Scientist: A tyrosine sits on a strand of our target, a response regulator receiver from Chloroflexaceae, with hydrophobic and acidic residues nearby. We start from a helical minibinder of 93 residues.

Target: MADSDILLIEDSPSQALNFRLMLERAGYQVQVAPDGLTGWRTARTQLPRMILLDIDLPALDGFQVLSRLKRDQQTRNIPVVMLTHRDRIDSVQRALDLGANDYLFKDDVPYELLNVVSQILALSGQE

Starting binder: SPREAARAILEELKELLDKLAEKLEELKEEFEEEPSEEVEEEIEELEETALSVLRPYVFIARKYGLMEEVFAEVKRVFRVMGSAERAIRRRRR

The two are predicted to dock like this:
């Protein structure tokens, strides 16, 4: 059962605050995990409707988190959007191959975040 | 209809992405045969162009609920770019 709309897995406190405020102003319930291990555990226990995942996480990196989410029967159907920088092209390619449902460059967040989230959540509500 | 107009625009952008991906593959092969800073710069410029086309491509697809129709092409273009990036990194070692 989903306890939040969005799980944001982001280790930068200032970026996490910025993204959370944008999403909460739009009416979404957001939970923040500051690292990959906490994020993976939270996803399994809270079963959010979607996940925003920063590729560059300490300890358990974003690819490892993504891989675990997509292999786990409880979480593999939760859509995952990878957040990254524009200069990380092969990281986007790798994330998409591992089953990420979309990508978003951090420079595009002010313009695209709410569009991406609303589209993903509309599709998950139809299932 | 707006969705059909969007599909027409997406088809035009897809044709451009196809040409950019083809050229990227050619430049990658050229770099692998004869690495040079000049070819590396051409690859980087073409990747920036591809990203600039991908931006409206994905924006329109998301806006009109057409992301499922374009996602295979998006993945293909990133695979071509990623392959070129790996070729450049191998040379630097």
């Amino acid at each position: 059962m989903a306890d939040s709309d969005i799980l944001l897995i982001e280790d930068s406190p200032s970026q996490a605050l910025n993204f959370r405020l944008m999403l909460e102003r739009a009416g979404y319930q957001v939970q923040v995990a500051p690292d990959g291990l906490t994020g993976w555990r939270t996803a399994r226990t809270q079963l959010p409707r979607m996940i925003l995942l920063d590729i560059d996480l300490p300890a358990l990196d974003g690819f490892q988190v993504l891989s675990r989410l997509k292999r786990d029967q409880q979480t593999r159907n939760i859509p995952v959007v990878m957040l990254t920088h524009r200069d990380r092209i092969d990281s986007v390619q790798r994330a998409l191959d591992l089953g990420a449902n979309d990508y978003l460059f951090k420079d595009d967040v002010p313009y695209e975040l709410l569009n991406v989230v609303s589209q993903i959540l509309a599709l998950s509500g139809q299932e | 209809s707006p969705r059909e107009a969007a599909r027409a625009i997406l088809e035009e952008l897809k044709e451009l992405l196809d040409k950019l991906a083809e050229k990227l593959e050619e430049l990658k092969e050229e770099f692998e045969e004869e690495p040079s800073e000049e070819v590396e710069e051409e690859i980087e410029e073409l990747e920036e162009t591809a990203l600039s086309v991908l931006r409206p491509y994905v924006f329109i697809a998301r806006k009109y609920g057409l992301m499922e129709e374009v996602f295979a092409e998006v993945k293909r273009v990133f695979r071509v770019m990623g392959s070129a990036e790996r070729a450049i990194r191998r040379r630097r070692r």

Colleague: Every structure and effect here is predicted, and none rests on binding measurements. Each round mutates the incumbent, the best binder so far, and is compared with it.

Scientist: First come L51M and F78L. On binder helix 2, L51 contacts target R86, I89 and F105. On helix 3, F78 nestles among target I89, V92, Q93, L96, Y103 and F105. Does the variant gain or lose affinity?

Colleague: It loses a great deal of predicted affinity, and no reliable pose emerges. Leucine may underfill the phenylalanine's hydrophobic site, though L51M could also contribute.

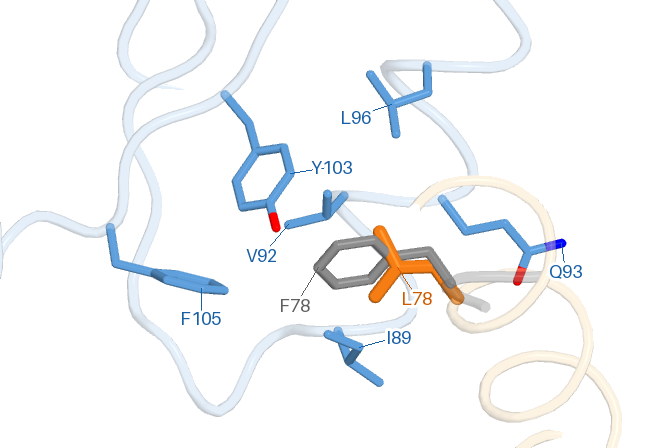
F78L beside target I89, V92, Q93, L96, Y103 and F105, with old side chains gray, new ones orange and target residues blue. The close-ups each come from a single predicted structure, whose polar contacts are dashed; a bond that most other predictions lack is treated as absent in the text.

Scientist: Next are V58P, R62K and R79E. V58 grazes target Y103. R62 forms salt bridges with target D102 and E112, hydrogen-bonds to Y103's backbone and contacts V116 and Q119. R79 meets target Q93 and pairs with D97. Do these favour binding?

Colleague: They strongly disfavour predicted binding, leaving the pose uncertain. Each is suspect: proline disrupts helices, lysine offers fewer hydrogen bonds than arginine, and glutamate would repel D97.

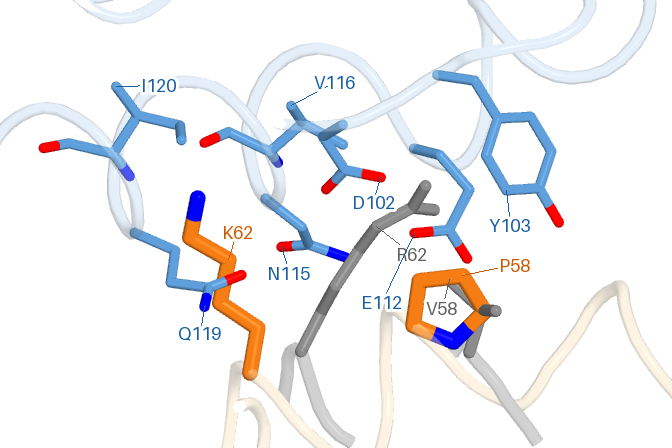
R62K and V58P overlaid on the incumbent's pose, near target D102, Y103 and E112.

Scientist: Consider L54Y, M67S and F78N. L54 brushes target Y103, M67 brushes target D102 and Q119, and F78 fills the hydrophobic patch. Are they likely to be harmful?

Colleague: Yes, very harmful in the prediction, with no dependable docking. Polar asparagine probably suits that patch poorly, but its effect isn't isolated.

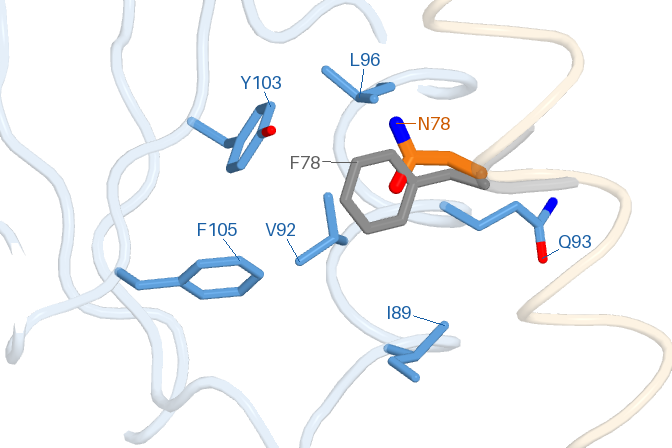
F78N overlaid on the incumbent's pose, among target I89, V92, L96 and Y103.

Scientist: Should I prioritize R62I with F78M? They replace the arginine bridging target D102 and E112, and the ring against target V92 and Y103.

Colleague: No, predicted binding falls sharply and the binder finds no convincing position. Isoleucine cannot form salt bridges and methionine lacks a flat ring, so either could be responsible.

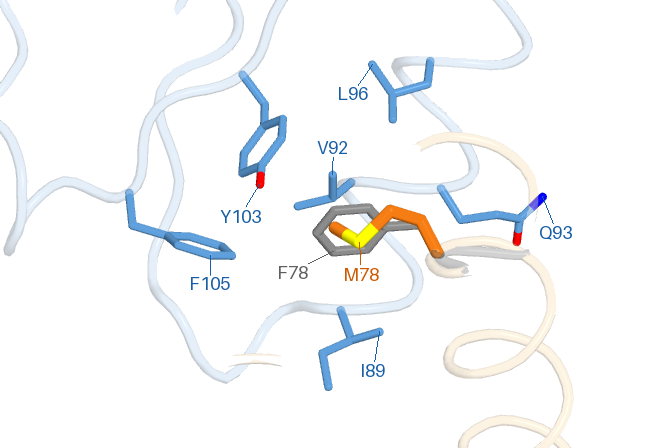
F78M overlaid on the incumbent's pose, facing target V92, L96 and Y103.

Scientist: Now M67H and M81Y, on helix 3. M67 lightly touches target D102 and Q119, while M81 rests on target I89. Is affinity gained or lost?

Colleague: Predicted affinity is lost. H67 hydrogen-bonds to D102, but Y81 only skims I89. The new bond may not repay the poorer hydrophobic fit.

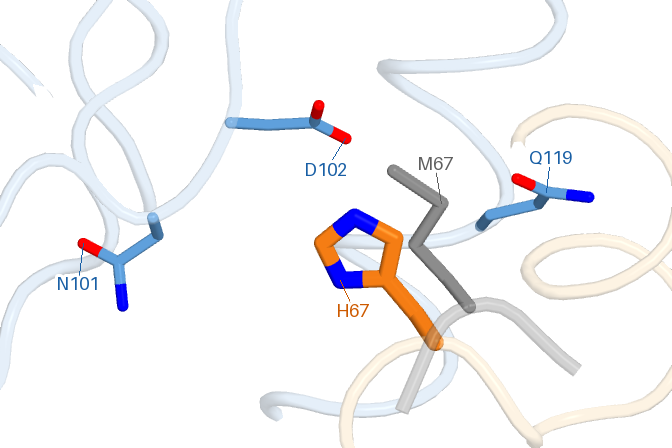
M67H beside target N101, D102 and Q119.

Scientist: Do E48D and R89E favour or disfavour binding? E48 has no persistent partner, and R89 pairs with target D90.

Colleague: Neither, as modelled, and the incumbent stays. Neither new residue holds a contact, and binder L51 leaves target R86. The D90 salt bridge seems dispensable here, perhaps because water competes for it.

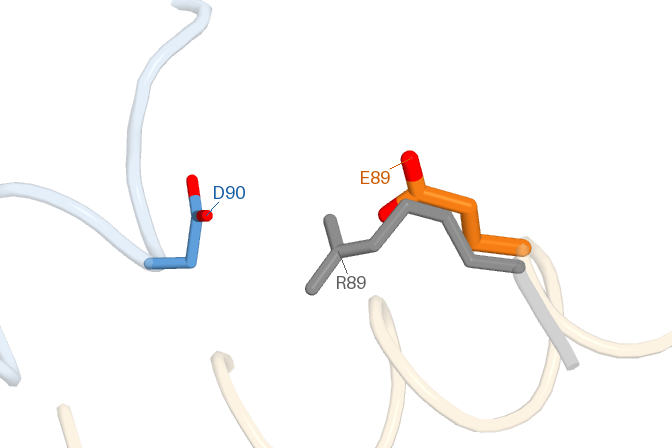
R89E near target D90.

Scientist: Are R62D and M81V likely to be harmful? R62 engages target D102 and E112, and M81 covers target I89.

Colleague: Yes, the predicted harm is severe, and no trustworthy pose remains. Aspartate would put negative charge beside acidic residues, and valine may be too short to reach I89.

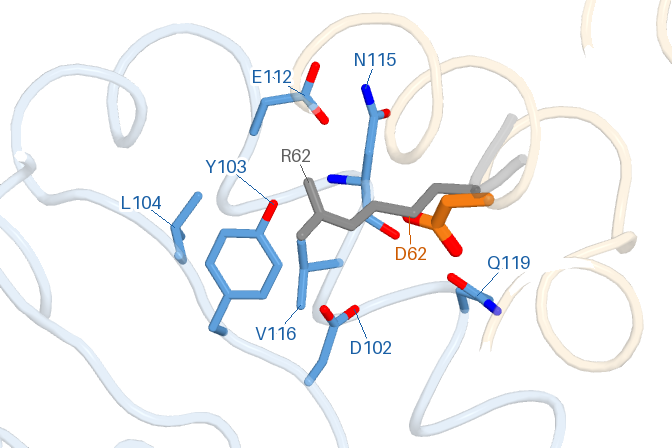
R62D overlaid on the incumbent's pose, near target D102, Y103 and E112.

Scientist: Should I prioritize F59L with R79I? F59 leans on target E112, while R79 contacts target Q93 and pairs with D97.

Colleague: No, expected binding drops steeply. L59 still meets E112 and I79 still meets Q93, but the D97 salt bridge disappears and binder F78 loses target L96. That suggests position 79 needs a polar partner for D97, though F59L may share the blame.

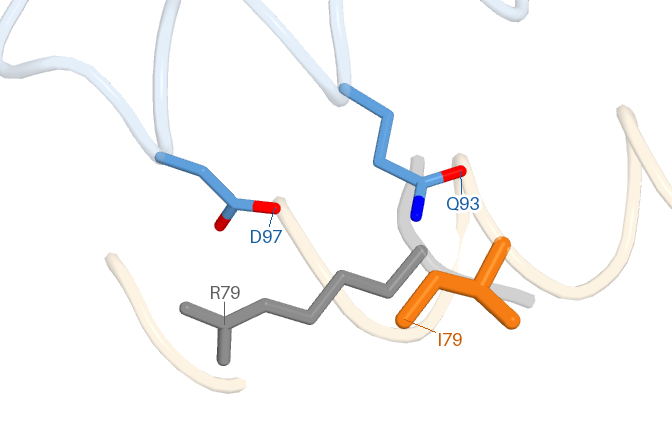
R79I beside target Q93 and D97.

Scientist: Take V58I and V74A. Both valines graze target Y103, and V74 also grazes target L96. Does affinity rise or fall?

Colleague: Predicted affinity is about unchanged, so neither is kept. I58 sits more snugly on Y103, while A74 loses contact. Binder R62 also loses its bond to Y103's backbone, and binder L51 leaves target R86. Gains and losses may cancel.

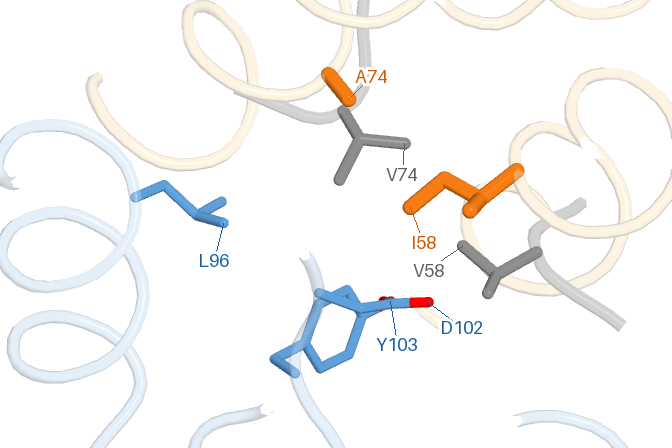
V58I and V74A near target L96, D102 and Y103.

Scientist: What about L54E with E85A? L54 just reaches target Y103, and E85 just reaches target I89. Do they favour binding?

Colleague: They disfavour it in the model. E54 hydrogen-bonds to Y103, but A85 makes no lasting contact and binder F78 slips from target L96. Stripping water from a glutamate may cost more than its bond returns.

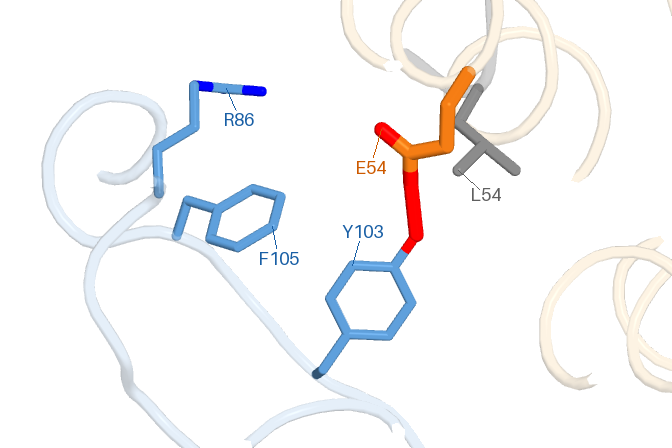
L54E near target R86, Y103 and F105.

Scientist: Are L51A, F59Y and F78L likely to be harmful? L51 and F78 share target I89 and F105, while F59 lies against target E112.

Colleague: Yes, greatly so by prediction, with no credible pose. Shrinking both L51 and F78 probably leaves the hydrophobic patch poorly covered. The tyrosine's part is unknown.

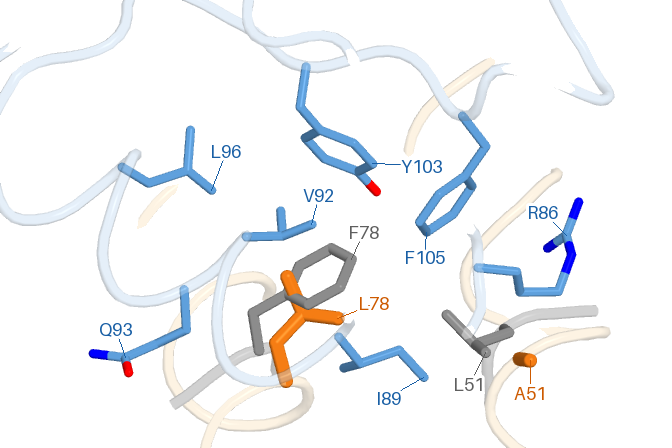
F78L and L51A overlaid on the incumbent's pose, around target I89, Y103 and F105.

Scientist: Should I prioritize V58H, K75E and R86L? V58 skims target Y103, K75 lies on target L96, and binder R86 hydrogen-bonds to target Q93.

Colleague: No, computed binding falls heavily and the docking is unresolved. Leucine cannot keep the Q93 bond, and losing positive charge may hurt against this acidic face. Histidine's effect can't be separated out.

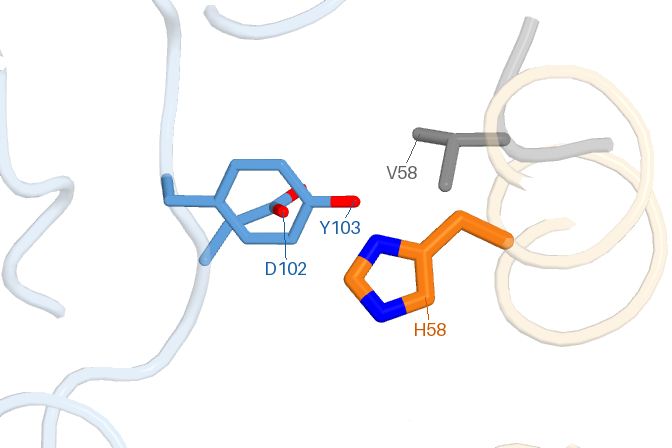
V58H overlaid on the incumbent's pose, beside target D102 and Y103.

Scientist: Next, V58R and R79H. V58 has only its slight contact with target Y103, while R79 engages target Q93 and D97. Does the variant gain or lose affinity?

Colleague: It gains predicted affinity and becomes the incumbent. R58 forms salt bridges with target D102 and E112, lies along Y103, and hydrogen-bonds to both its side chain and backbone. H79 keeps Q93 and hydrogen-bonds to D97. Binder E48 now pairs with target R86, while binder L51 loses that residue, R62 loses Y103's backbone and F78 loses F105. Arginine's reach and charge plausibly drive the gain, though the mutations come together.

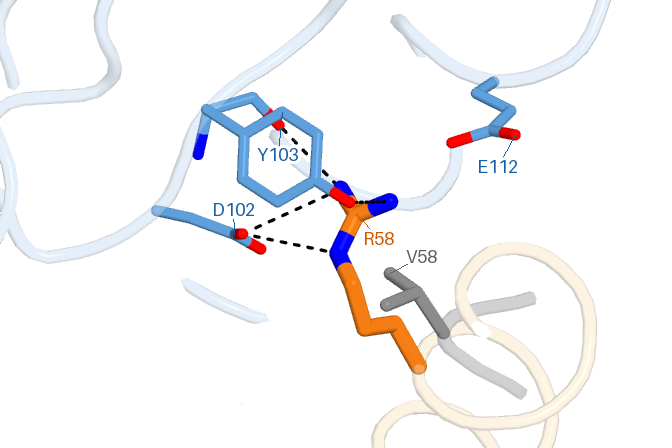
V58R beside target D102, Y103 and E112.

Scientist: On that incumbent, do F71M and E85D favour binding? F71 rests against target L96 and N101, and E85 brushes target I89.

Colleague: They favour predicted binding, and both carry forward. M71 touches L96 and N101 only lightly, and D85 still brushes I89. Binder R62 gains a hydrogen bond to target Q119, while binder E47 leaves I89. These contacts don't clearly explain the improvement.

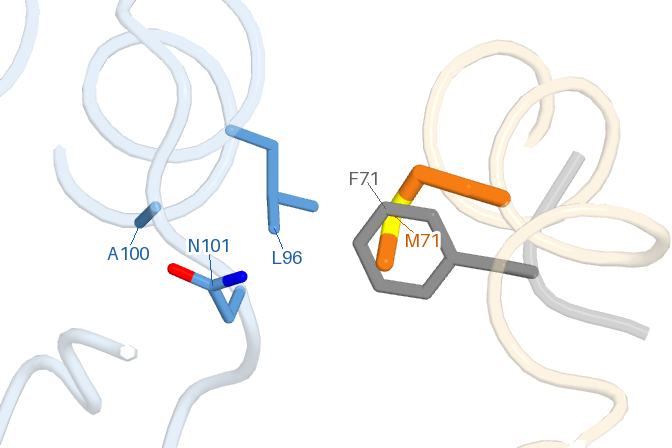
F71M near target L96, A100 and N101.

Scientist: Are L13Y, R55K and V74I likely to be harmful? L13, on helix 1, has no regular target contact. R55 pairs with target D108 and E112 and rests on E112, near the like-charged target R86. V74 grazes target L96 and Y103.

Colleague: No, they are predicted to help, and all join the incumbent. K55 keeps the salt bridges and remains near target R86, Y13 makes no steady contact, and I74 still only grazes. Binder M71 settles onto L96, and binder F59's backbone hydrogen-bonds to target Q119. The benefit may come from subtle repositioning.

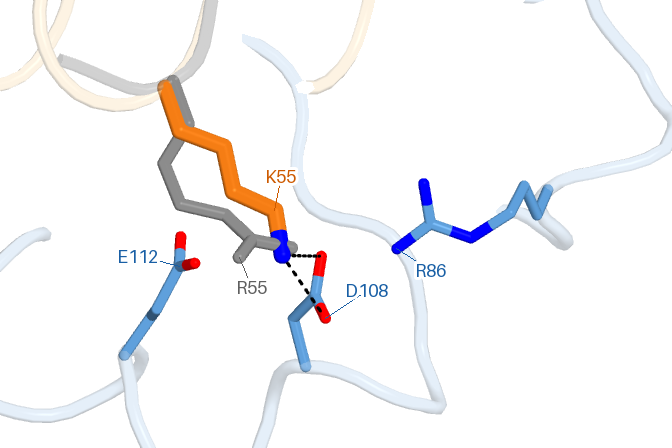
R55K near target R86, D108 and E112.

Scientist: Should I prioritize K63L with F78M? K63 skims target Q119, and F78 now contacts target I89, V92, Q93, L96 and Y103.

Colleague: No, predicted binding falls. L63 still skims Q119, but M78 retains only V92 and Y103. Methionine apparently cannot span the patch as the ring does.

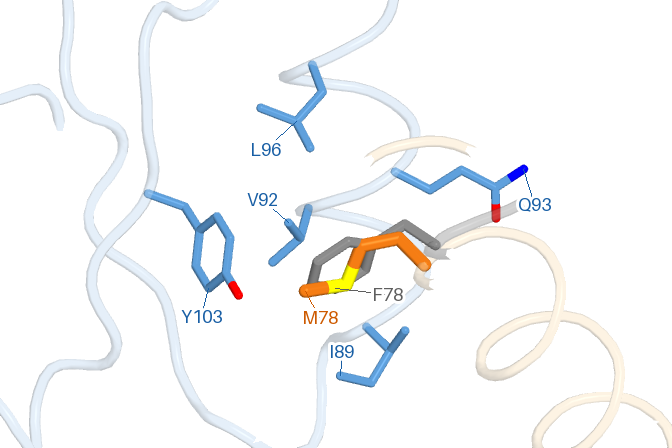
F78M among target I89, V92, Q93, L96 and Y103.

Scientist: Which design is best overall?

Colleague: The one carrying L13Y, R55K, V58R, F71M, V74I, R79H and E85D. It is predicted to bind far better than the start, with a confidently modelled interface.

Final binder: SPREAARAILEEYKELLDKLAEKLEELKEEFEEEPSEEVEEEIEELEETALSVLKPYRFIARKYGLMEEVMAEIKRVFHVMGSADRAIRRRRR

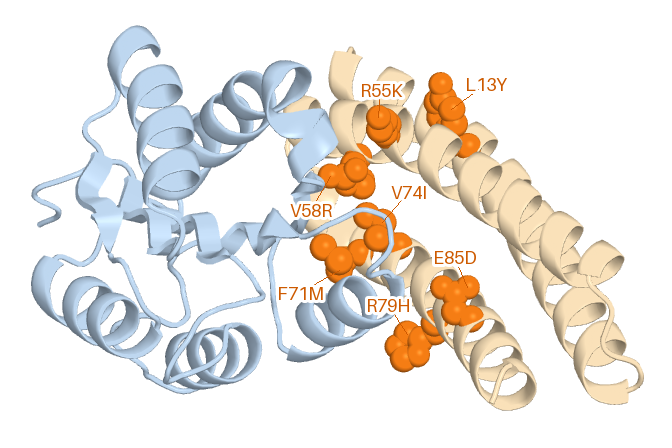
The final complex, with the target pale blue, the binder pale orange and side chains differing from the start as orange spheres.

Scientist: So what does this target want from a binder?

Colleague: The predictions favour a hydrophobic centre bordered by positive and polar groups. Binder F78 covers target I89, V92, L96 and Y103, supported by binder L51 on F105, M81 on I89, and M71 and K75 on L96. Every variant replacing F78 fares worse, although each carries other mutations.

Along helix 2, they favour long, positive side chains: R58 for target D102 and Y103, R62 for D102 and Q119, and K55 for D108 and E112. Position 79 appears to need a hydrogen-bond donor for target D97, and histidine serves.

They argue against smaller or polar residues at 78, replacing R62, acidic or purely hydrophobic residues at 79, and proline within helix 2. They also caution against trading hydrophobic packing for an isolated hydrogen bond.